Sequence changes in a minibinder against a phage associated protein from Neisseria gonorrhoeae

The target is a phage associated protein from Neisseria gonorrhoeae, possibly one domain of it. The binder is an 89-residue minibinder. The structures and binding outcomes reported here are all computed; nothing was measured.

Target sequence: MKNAVYAHQIETDLYDGCYISTTTDKEIAKKFATSSGIENGYIYVLNRDLFGQYSIFEYEVEHPENPDEKEVTIRAEDCGCIPEEVIIAKELIEIN

Starting design: GPESASERFARLRDEIQDALLEQGVVDFLYAGGDPALLPPAPDDPVFNLRNFFRHARSAEVLALIREAADVLSDEYPGAAEIREEVRRA

In the starting model, the binder's first helix ran past target Lys26 and Glu91, with Arg13 forming a salt bridge to Glu91. A short strand followed, in which Leu29, Tyr30 and Ala31 made backbone hydrogen bonds to target Leu46, Thr23 and Tyr44. The next loop crossed Ile20, Tyr44 and Ile82, and the second helix lay against the target segment from Ile87 to Lys90. Each design below was compared with the best one so far, called the template. The starting design was the first template.

1. Design 1 carried D34M/N48F/N51I, one edit in the loop and two in the second helix. Predicted binding was much weaker, and the template was kept. Asp34 had hydrogen-bonded to target Tyr44, while the side chains of Asn48 and Asn51 had bonded to the backbone of Lys90 and Ile87. The model gave no reliable placement for the variant, so its new contacts cannot be read. One likely factor is that Ile51 cannot form the hydrogen bond Asn51 made, but the edits were not separated.

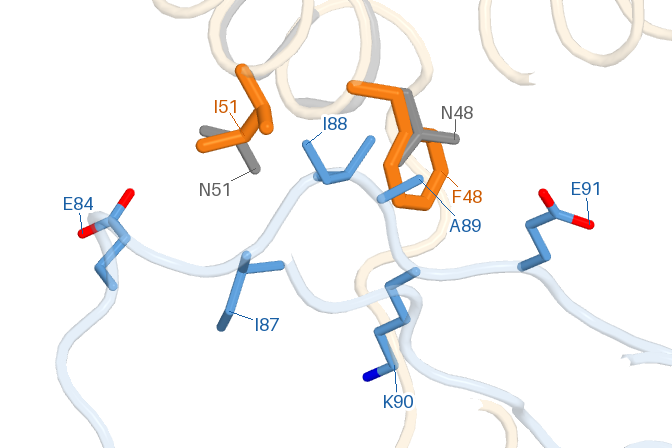
N48F and N51I, laid onto the earlier design's pose, near target Ile87, Ala89 and Lys90; old side chains are gray, new ones orange and target residues blue. These views use one predicted model apiece and draw its polar contacts as dashes; a bond that most other predictions lack is treated as absent in the text.

2. Design 2 carried D27L, in the loop before the binder strand. It brought a large predicted loss, and the template stayed. Asp27 had packed against target Arg48 and made backbone hydrogen bonds to Arg48 and Asp49. Leu27 lost these and only grazed Thr23, Thr24, Val45 and Leu46. The binder also shifted, costing Phe28 its contact with Ile88 and Leu29 its backbone bond to Leu46. Leu probably suits this spot poorly because it lacks the negative charge that complements Arg48.

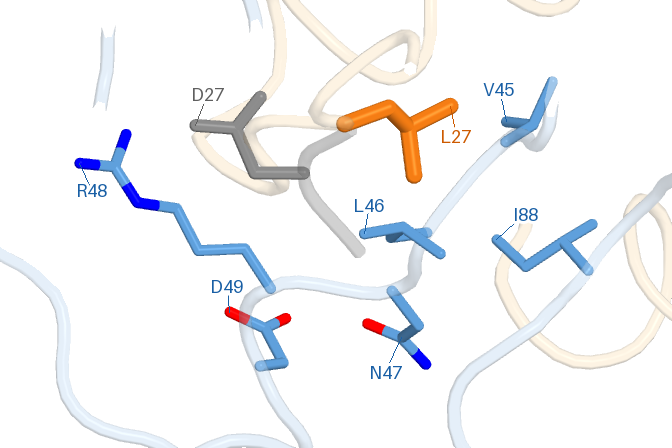
D27L near target Val45, Leu46, Arg48 and Asp49.

3. Design 3 carried L37A/D44E, in the loop and at the start of the second helix. Predicted binding was stronger, so both edits passed into the template. Leu37 had packed on target Cys18, Ile20 and Cys81; Ala37 gave up Cys81 but kept the other two and the backbone hydrogen bond to Ile82. Asp44 had made no steady contact, whereas Glu44 packed on Lys90. Neighboring Asp43 lost its contacts with Tyr42. The longer, oppositely charged Glu beside Lys90 may have helped, though the share of each edit is unknown.

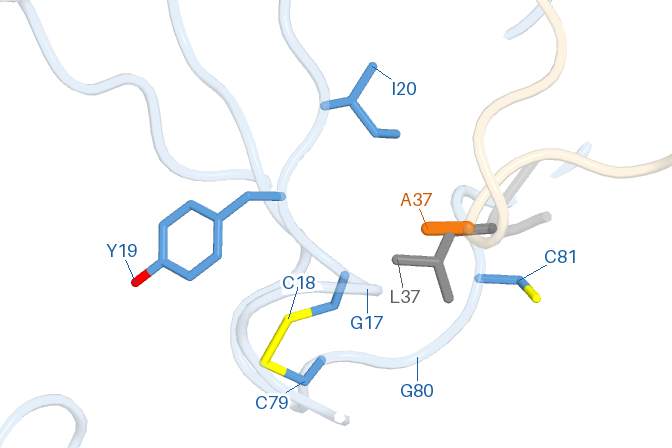
L37A near target Cys18, Ile20 and Cys81.

4. Design 4 carried D27I/Y30Q/A31V, spanning the loop and the strand. It is expected to reduce affinity sharply, and none of the edits was kept. In the template, Asp27 contacted target Arg48, Tyr30 packed across Thr23, Thr24, Asp25, Lys26 and Val45, and Ala31 paired with Tyr44 through its backbone. No dependable pose emerged for the variant. Ile27, like Leu27 before it, offers no negative charge to Arg48, which may be part of the cause.

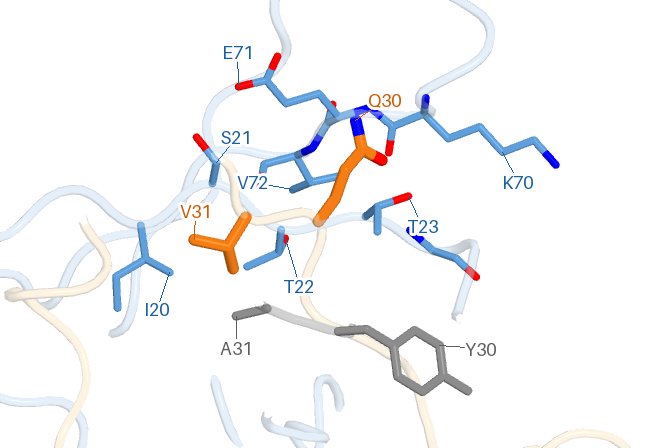
Y30Q and A31V, laid onto the earlier design's pose, near target Thr22, Thr23 and Thr24.

5. Design 5 carried D14S/Y30E, in the first helix and the strand. Predicted binding fell a long way, and the template was unchanged. Asp14 had formed salt bridges with target Lys26 and Lys30, although it also sat near the like charge of Glu91. Tyr30 had packed on Thr23, Thr24, Asp25, Lys26 and Val45. The variant's placement was too uncertain to compare contacts. Glu30 lacks the aromatic ring that covered this patch, a plausible reason for some of the loss; D14S may account for the rest.

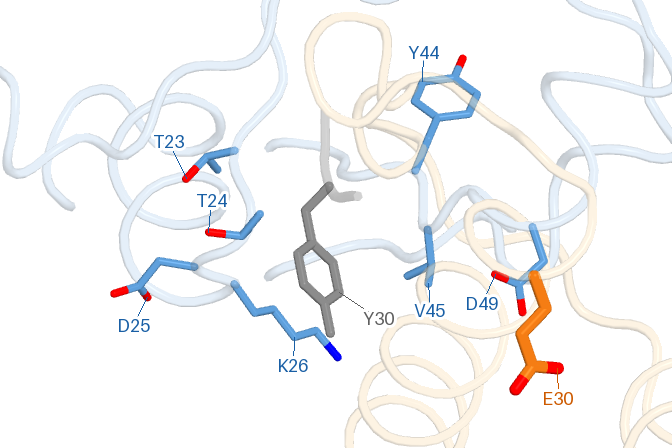
Y30E, laid onto the earlier design's pose, near target Thr23, Thr24, Asp25 and Lys26.

6. Design 6 carried F28V alone, in the strand. The result was a large predicted loss, and Phe28 remained in the template. Phe28 had packed on target Val45 and Ile88; Val28 kept only Val45. Elsewhere, Gln17 lost its hydrogen bond to Lys26, Tyr30 lost its packing on Thr23, and Asp27 came close to the like charge of Asp49. The smaller side chain probably fills this nonpolar site less well.

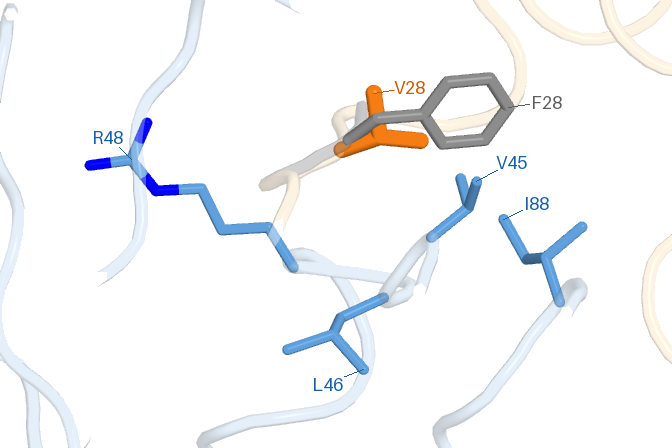
F28V near target Val45 and Ile88.

7. Design 7 carried F47A/N48F, neighbors in the second helix. Affinity is expected to be greatly reduced, and the template carried on without them. Phe47 had packed on target Glu84, Ile87 and Lys90. Asn48 had packed on Ala89 while its side chain bonded to the Lys90 backbone. The variant had no trustworthy pose. Ala47 is probably too small to replace the surface Phe47 provided, but N48F was changed at the same time.

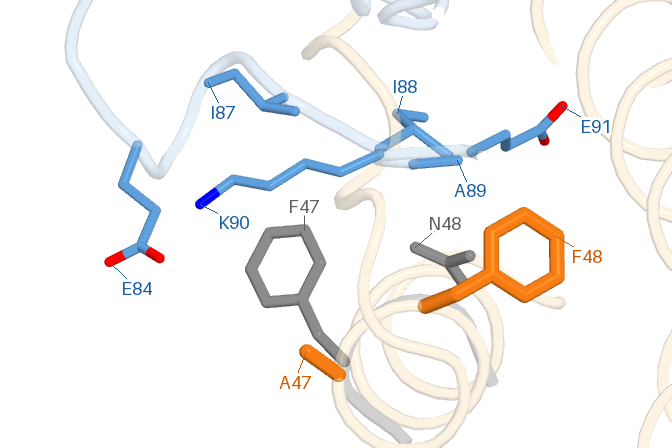
F47A and N48F, laid onto the earlier design's pose, near target Ile87, Ala89 and Lys90.

8. Design 8 carried P39Y/F47Y, one in the loop and one in the second helix. Predicted binding was much weaker, leaving the template as it was. Pro39 had packed on target Ile87 and made a backbone hydrogen bond to Tyr44; Tyr39 made only slight contact with Tyr44 and Lys90. Tyr47 kept Lys90 but lost Glu84 and Ile87. New polar contacts formed elsewhere, including a salt bridge from Asp27 to Arg48. They evidently did not compensate, perhaps because both edits gave up nonpolar contact with Ile87.

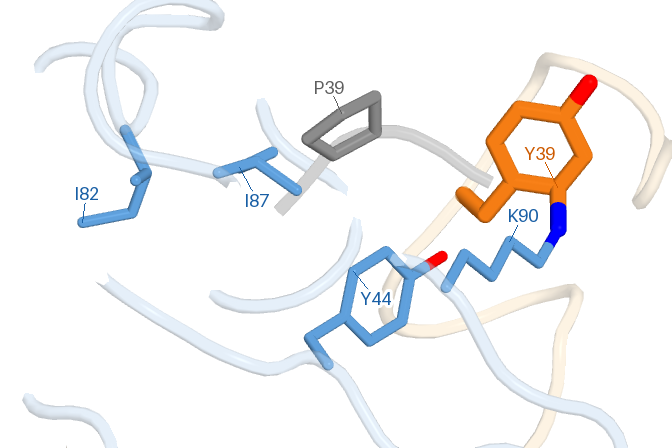
P39Y near target Tyr44, Ile87 and Lys90.

9. Design 9 carried D34L/N48L/H55L, one loop edit and two in the second helix. Predicted binding was essentially unchanged, and the edits were not carried forward. Asp34 had only touched target Tyr44, while Leu34 packed on Tyr42. Leu48 lost the hydrogen bond to the Lys90 backbone but kept Ala89 and added Glu91. Leu55 stayed on Ile88, as His55 had. Phe47 lost Glu84 and Ile87, and Asn51 lost its bond to the Ile87 backbone, while Asp27 gained a salt bridge with Arg48. Gains and losses may simply have offset each other.

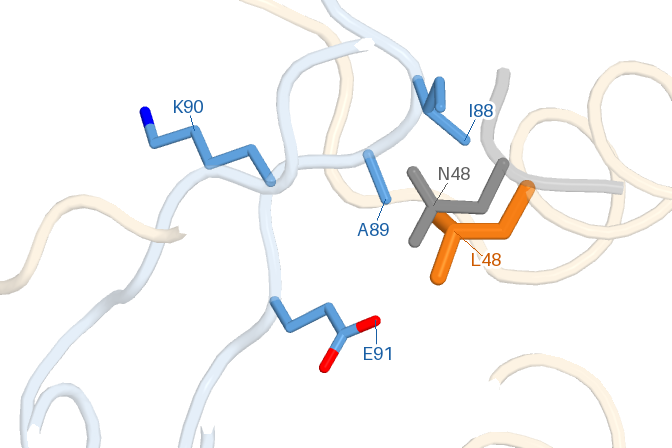
N48L near target Ala89, Lys90 and Glu91.

10. Design 10 carried A36L/A41I/F47M, two loop edits and one in the second helix. No clear predicted change followed, and the template stood. Ala36 had barely met target Gly17 and Cys81, and Leu36 made no steady contact. Ile41 kept Lys90 and added Ile87. Met47, in contrast, held only a slight contact with Glu84, losing Ile87 and Lys90. The larger nonpolar Ile41 may have made up for what was lost at position 47.

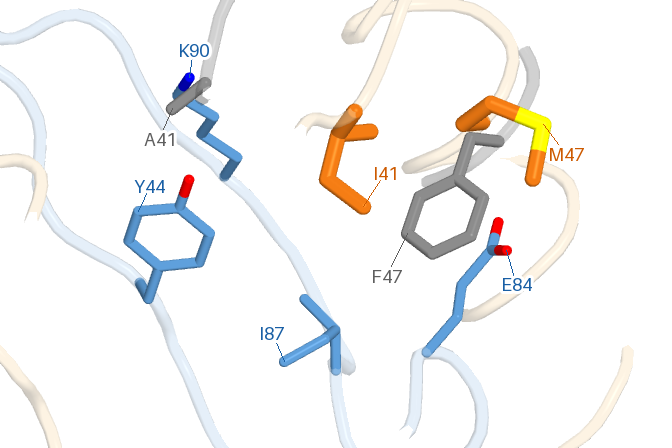
A41I and F47M, with the old binder laid onto the new pose, near target Glu84, Ile87 and Lys90.

11. Design 11 carried Y30H/F52Y, in the strand and the second helix. A steep predicted loss resulted, and both original residues were retained. Tyr30 had covered target Thr23, Thr24, Asp25, Lys26 and Val45, and Phe52 had packed on Ile88 and Ala89. The model could not place the variant reliably. His30 is aromatic but smaller than Tyr, so it may cover less of the patch; the effect of F52Y was not isolated.

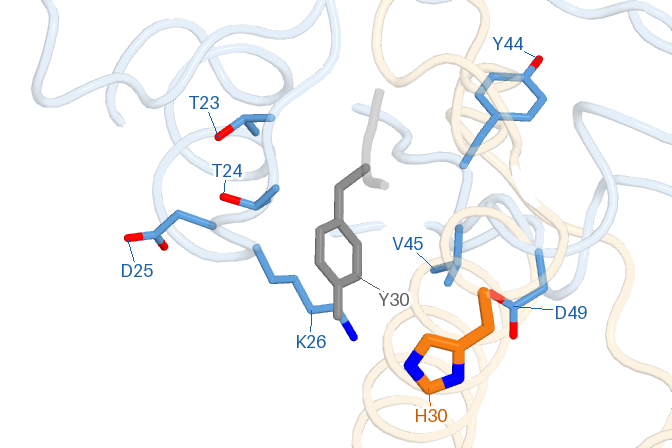
Y30H, laid onto the earlier design's pose, near target Thr23, Thr24, Asp25 and Lys26.

12. Design 12 carried G32P/D34G/A41I, running from the end of the strand into the loop. It is expected to enhance affinity, and all three edits joined the template. Gly32 had only brushed target Ala29, Ala33, Tyr42 and Ile43, whereas Pro32 packed on Ala29, Phe32 and Ala33. Gly34 lost a slight contact with Tyr44, and Ile41 added Ile87 to the existing Lys90 contact. Ala37 lost Cys18. Added nonpolar surface at Pro32 is a reasonable explanation, but the three edits were never tested apart.

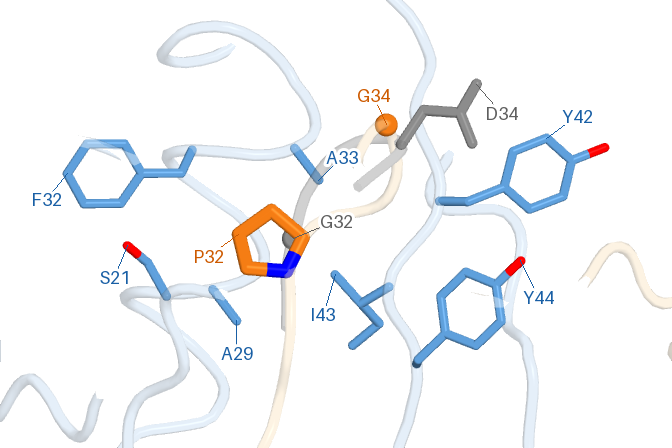
G32P and D34G near target Ala29, Phe32, Ala33 and Tyr44.

13. Design 13 carried L29K/Y30R/E44H, two strand edits and one in the second helix. Predicted binding dropped severely, and the template did not change. Leu29 had packed on target Thr24, Arg48, Phe51 and Val72, Tyr30 on its usual patch around Thr23 to Lys26, and Glu44 on Lys90. The variant's contacts could not be established. Lys29 would bring a positive charge toward Arg48, a likely but unproven contributor.

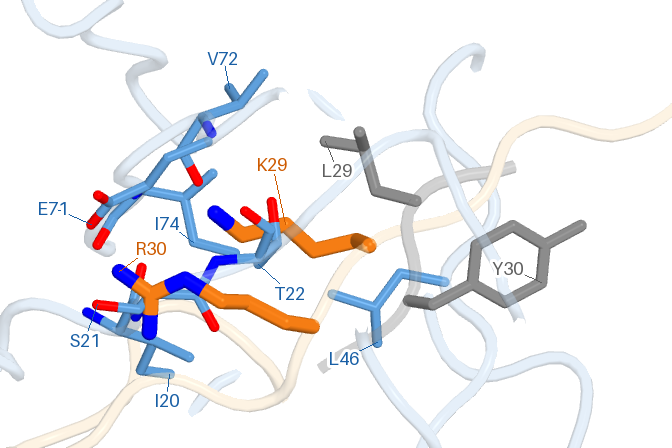
L29K and Y30R, laid onto the earlier design's pose, near target Thr22, Leu46 and Val72.

14. Design 14 carried D14P/I41F, in the first helix and the loop. The outcome was a large predicted loss, so Asp14 and Ile41 stayed. Asp14 had formed salt bridges with target Lys26 and Lys30, and Ile41 had packed on Ile87 and Lys90. No firm pose was available for the variant. Pro14 removes the negative charge facing the two lysines, which may matter, but I41F could also be responsible.

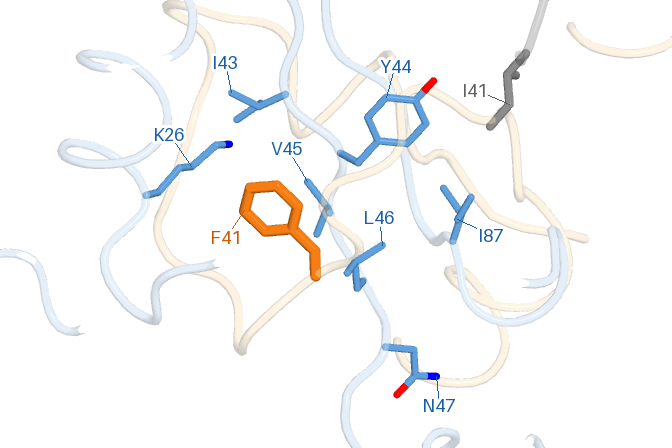
I41F, laid onto the earlier design's pose, near target Tyr44 and Ile87.

15. Design 15 carried N51Q alone, in the second helix. Predicted binding was stronger, and Gln51 entered the template. Asn51 had bonded through its side chain to the backbone of target Ile87 and Ile88 and packed on Ile88. Gln51 kept the Ile87 bond and the packing but lost the bond to Ile88. Ile41 gained a backbone hydrogen bond to Lys90, while Leu38 lost Ile82. These mixed changes do not clearly explain the improvement.

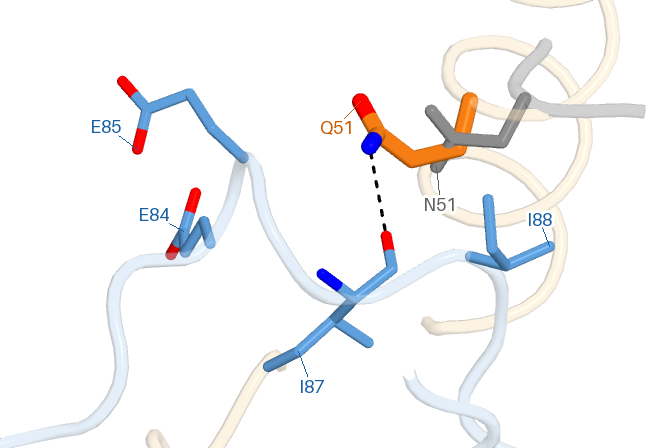
N51Q near target Ile87 and Ile88.

16. Design 16 carried R13D/F28L/A37G, in the first helix, strand and loop. Predicted affinity was far lower, and the template remained in place. Arg13 had packed on target Glu91 and formed a salt bridge with it; Asp13 faced it with a like charge. Leu28 kept Phe28's contact with Val45. Gly37 kept the backbone bond to Ile82 but lost Ile20. Repulsion between Asp13 and Glu91 probably contributed, though the other two edits cannot be excluded.

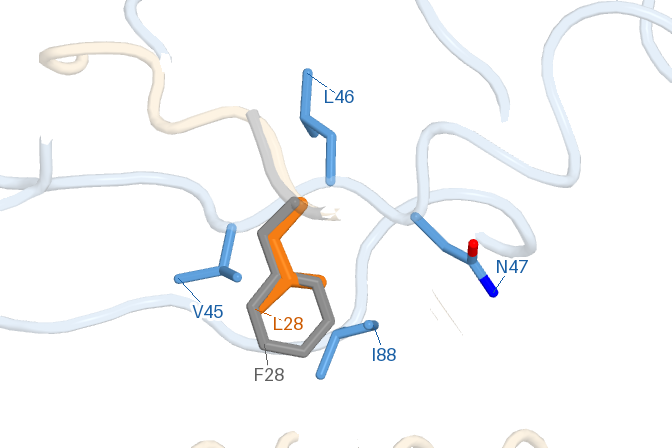
F28L near target Val45 and Ile88.

Design 15 was therefore the best overall, with predicted binding far stronger than that of the starting design. It combined G32P, D34G, L37A, A41I, D44E and N51Q.

Final design: GPESASERFARLRDEIQDALLEQGVVDFLYAPGGPAALPPIPDEPVFNLRQFFRHARSAEVLALIREAADVLSDEYPGAAEIREEVRRA

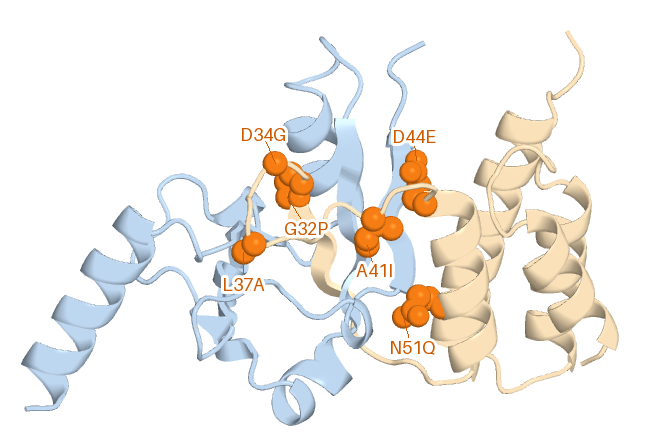
The whole final complex, with the target pale blue, the binder pale orange and the side chains that differ from the start shown as orange spheres.

Taken together, the predictions favor a binder that keeps its strand intact and adds fitted contacts around it. Position 28 wants Phe: Val alone was much worse, and Leu failed in company. Position 27 wants Asp beside target Arg48, since Leu alone was costly. Tyr30 appears important over Thr23 to Lys26; Gln, Glu, His and Arg all accompanied large losses, though always with other edits. Nonpolar Leu29 is best kept, with the same caution.

On the first helix, the predictions favor Arg13 facing Glu91 and an acidic residue at 14 near Lys26, although neither was tested alone. In the loop, Pro32 against Ala29, Phe32 and Ala33, and Ile41 against Ile87 and Lys90, came with a gain as part of a set; Phe41 accompanied a loss. Ala37 and Glu44 likewise improved the design as a pair.

On the second helix, position 51 wants a side chain that can hydrogen-bond to the Ile87 backbone, and Gln was predicted better than Asn. Position 47 favors a large nonpolar residue: Phe was kept, Met was tolerated in one combination, and Ala and Tyr appeared only in losing ones. At 48, Asn remains the safer choice, as Leu was neutral in combination and Phe appeared only in large losses. What to avoid, on this evidence, is trimming Phe28, replacing Asp27 with a nonpolar residue and, less certainly, placing like charges against Arg48 or Glu91.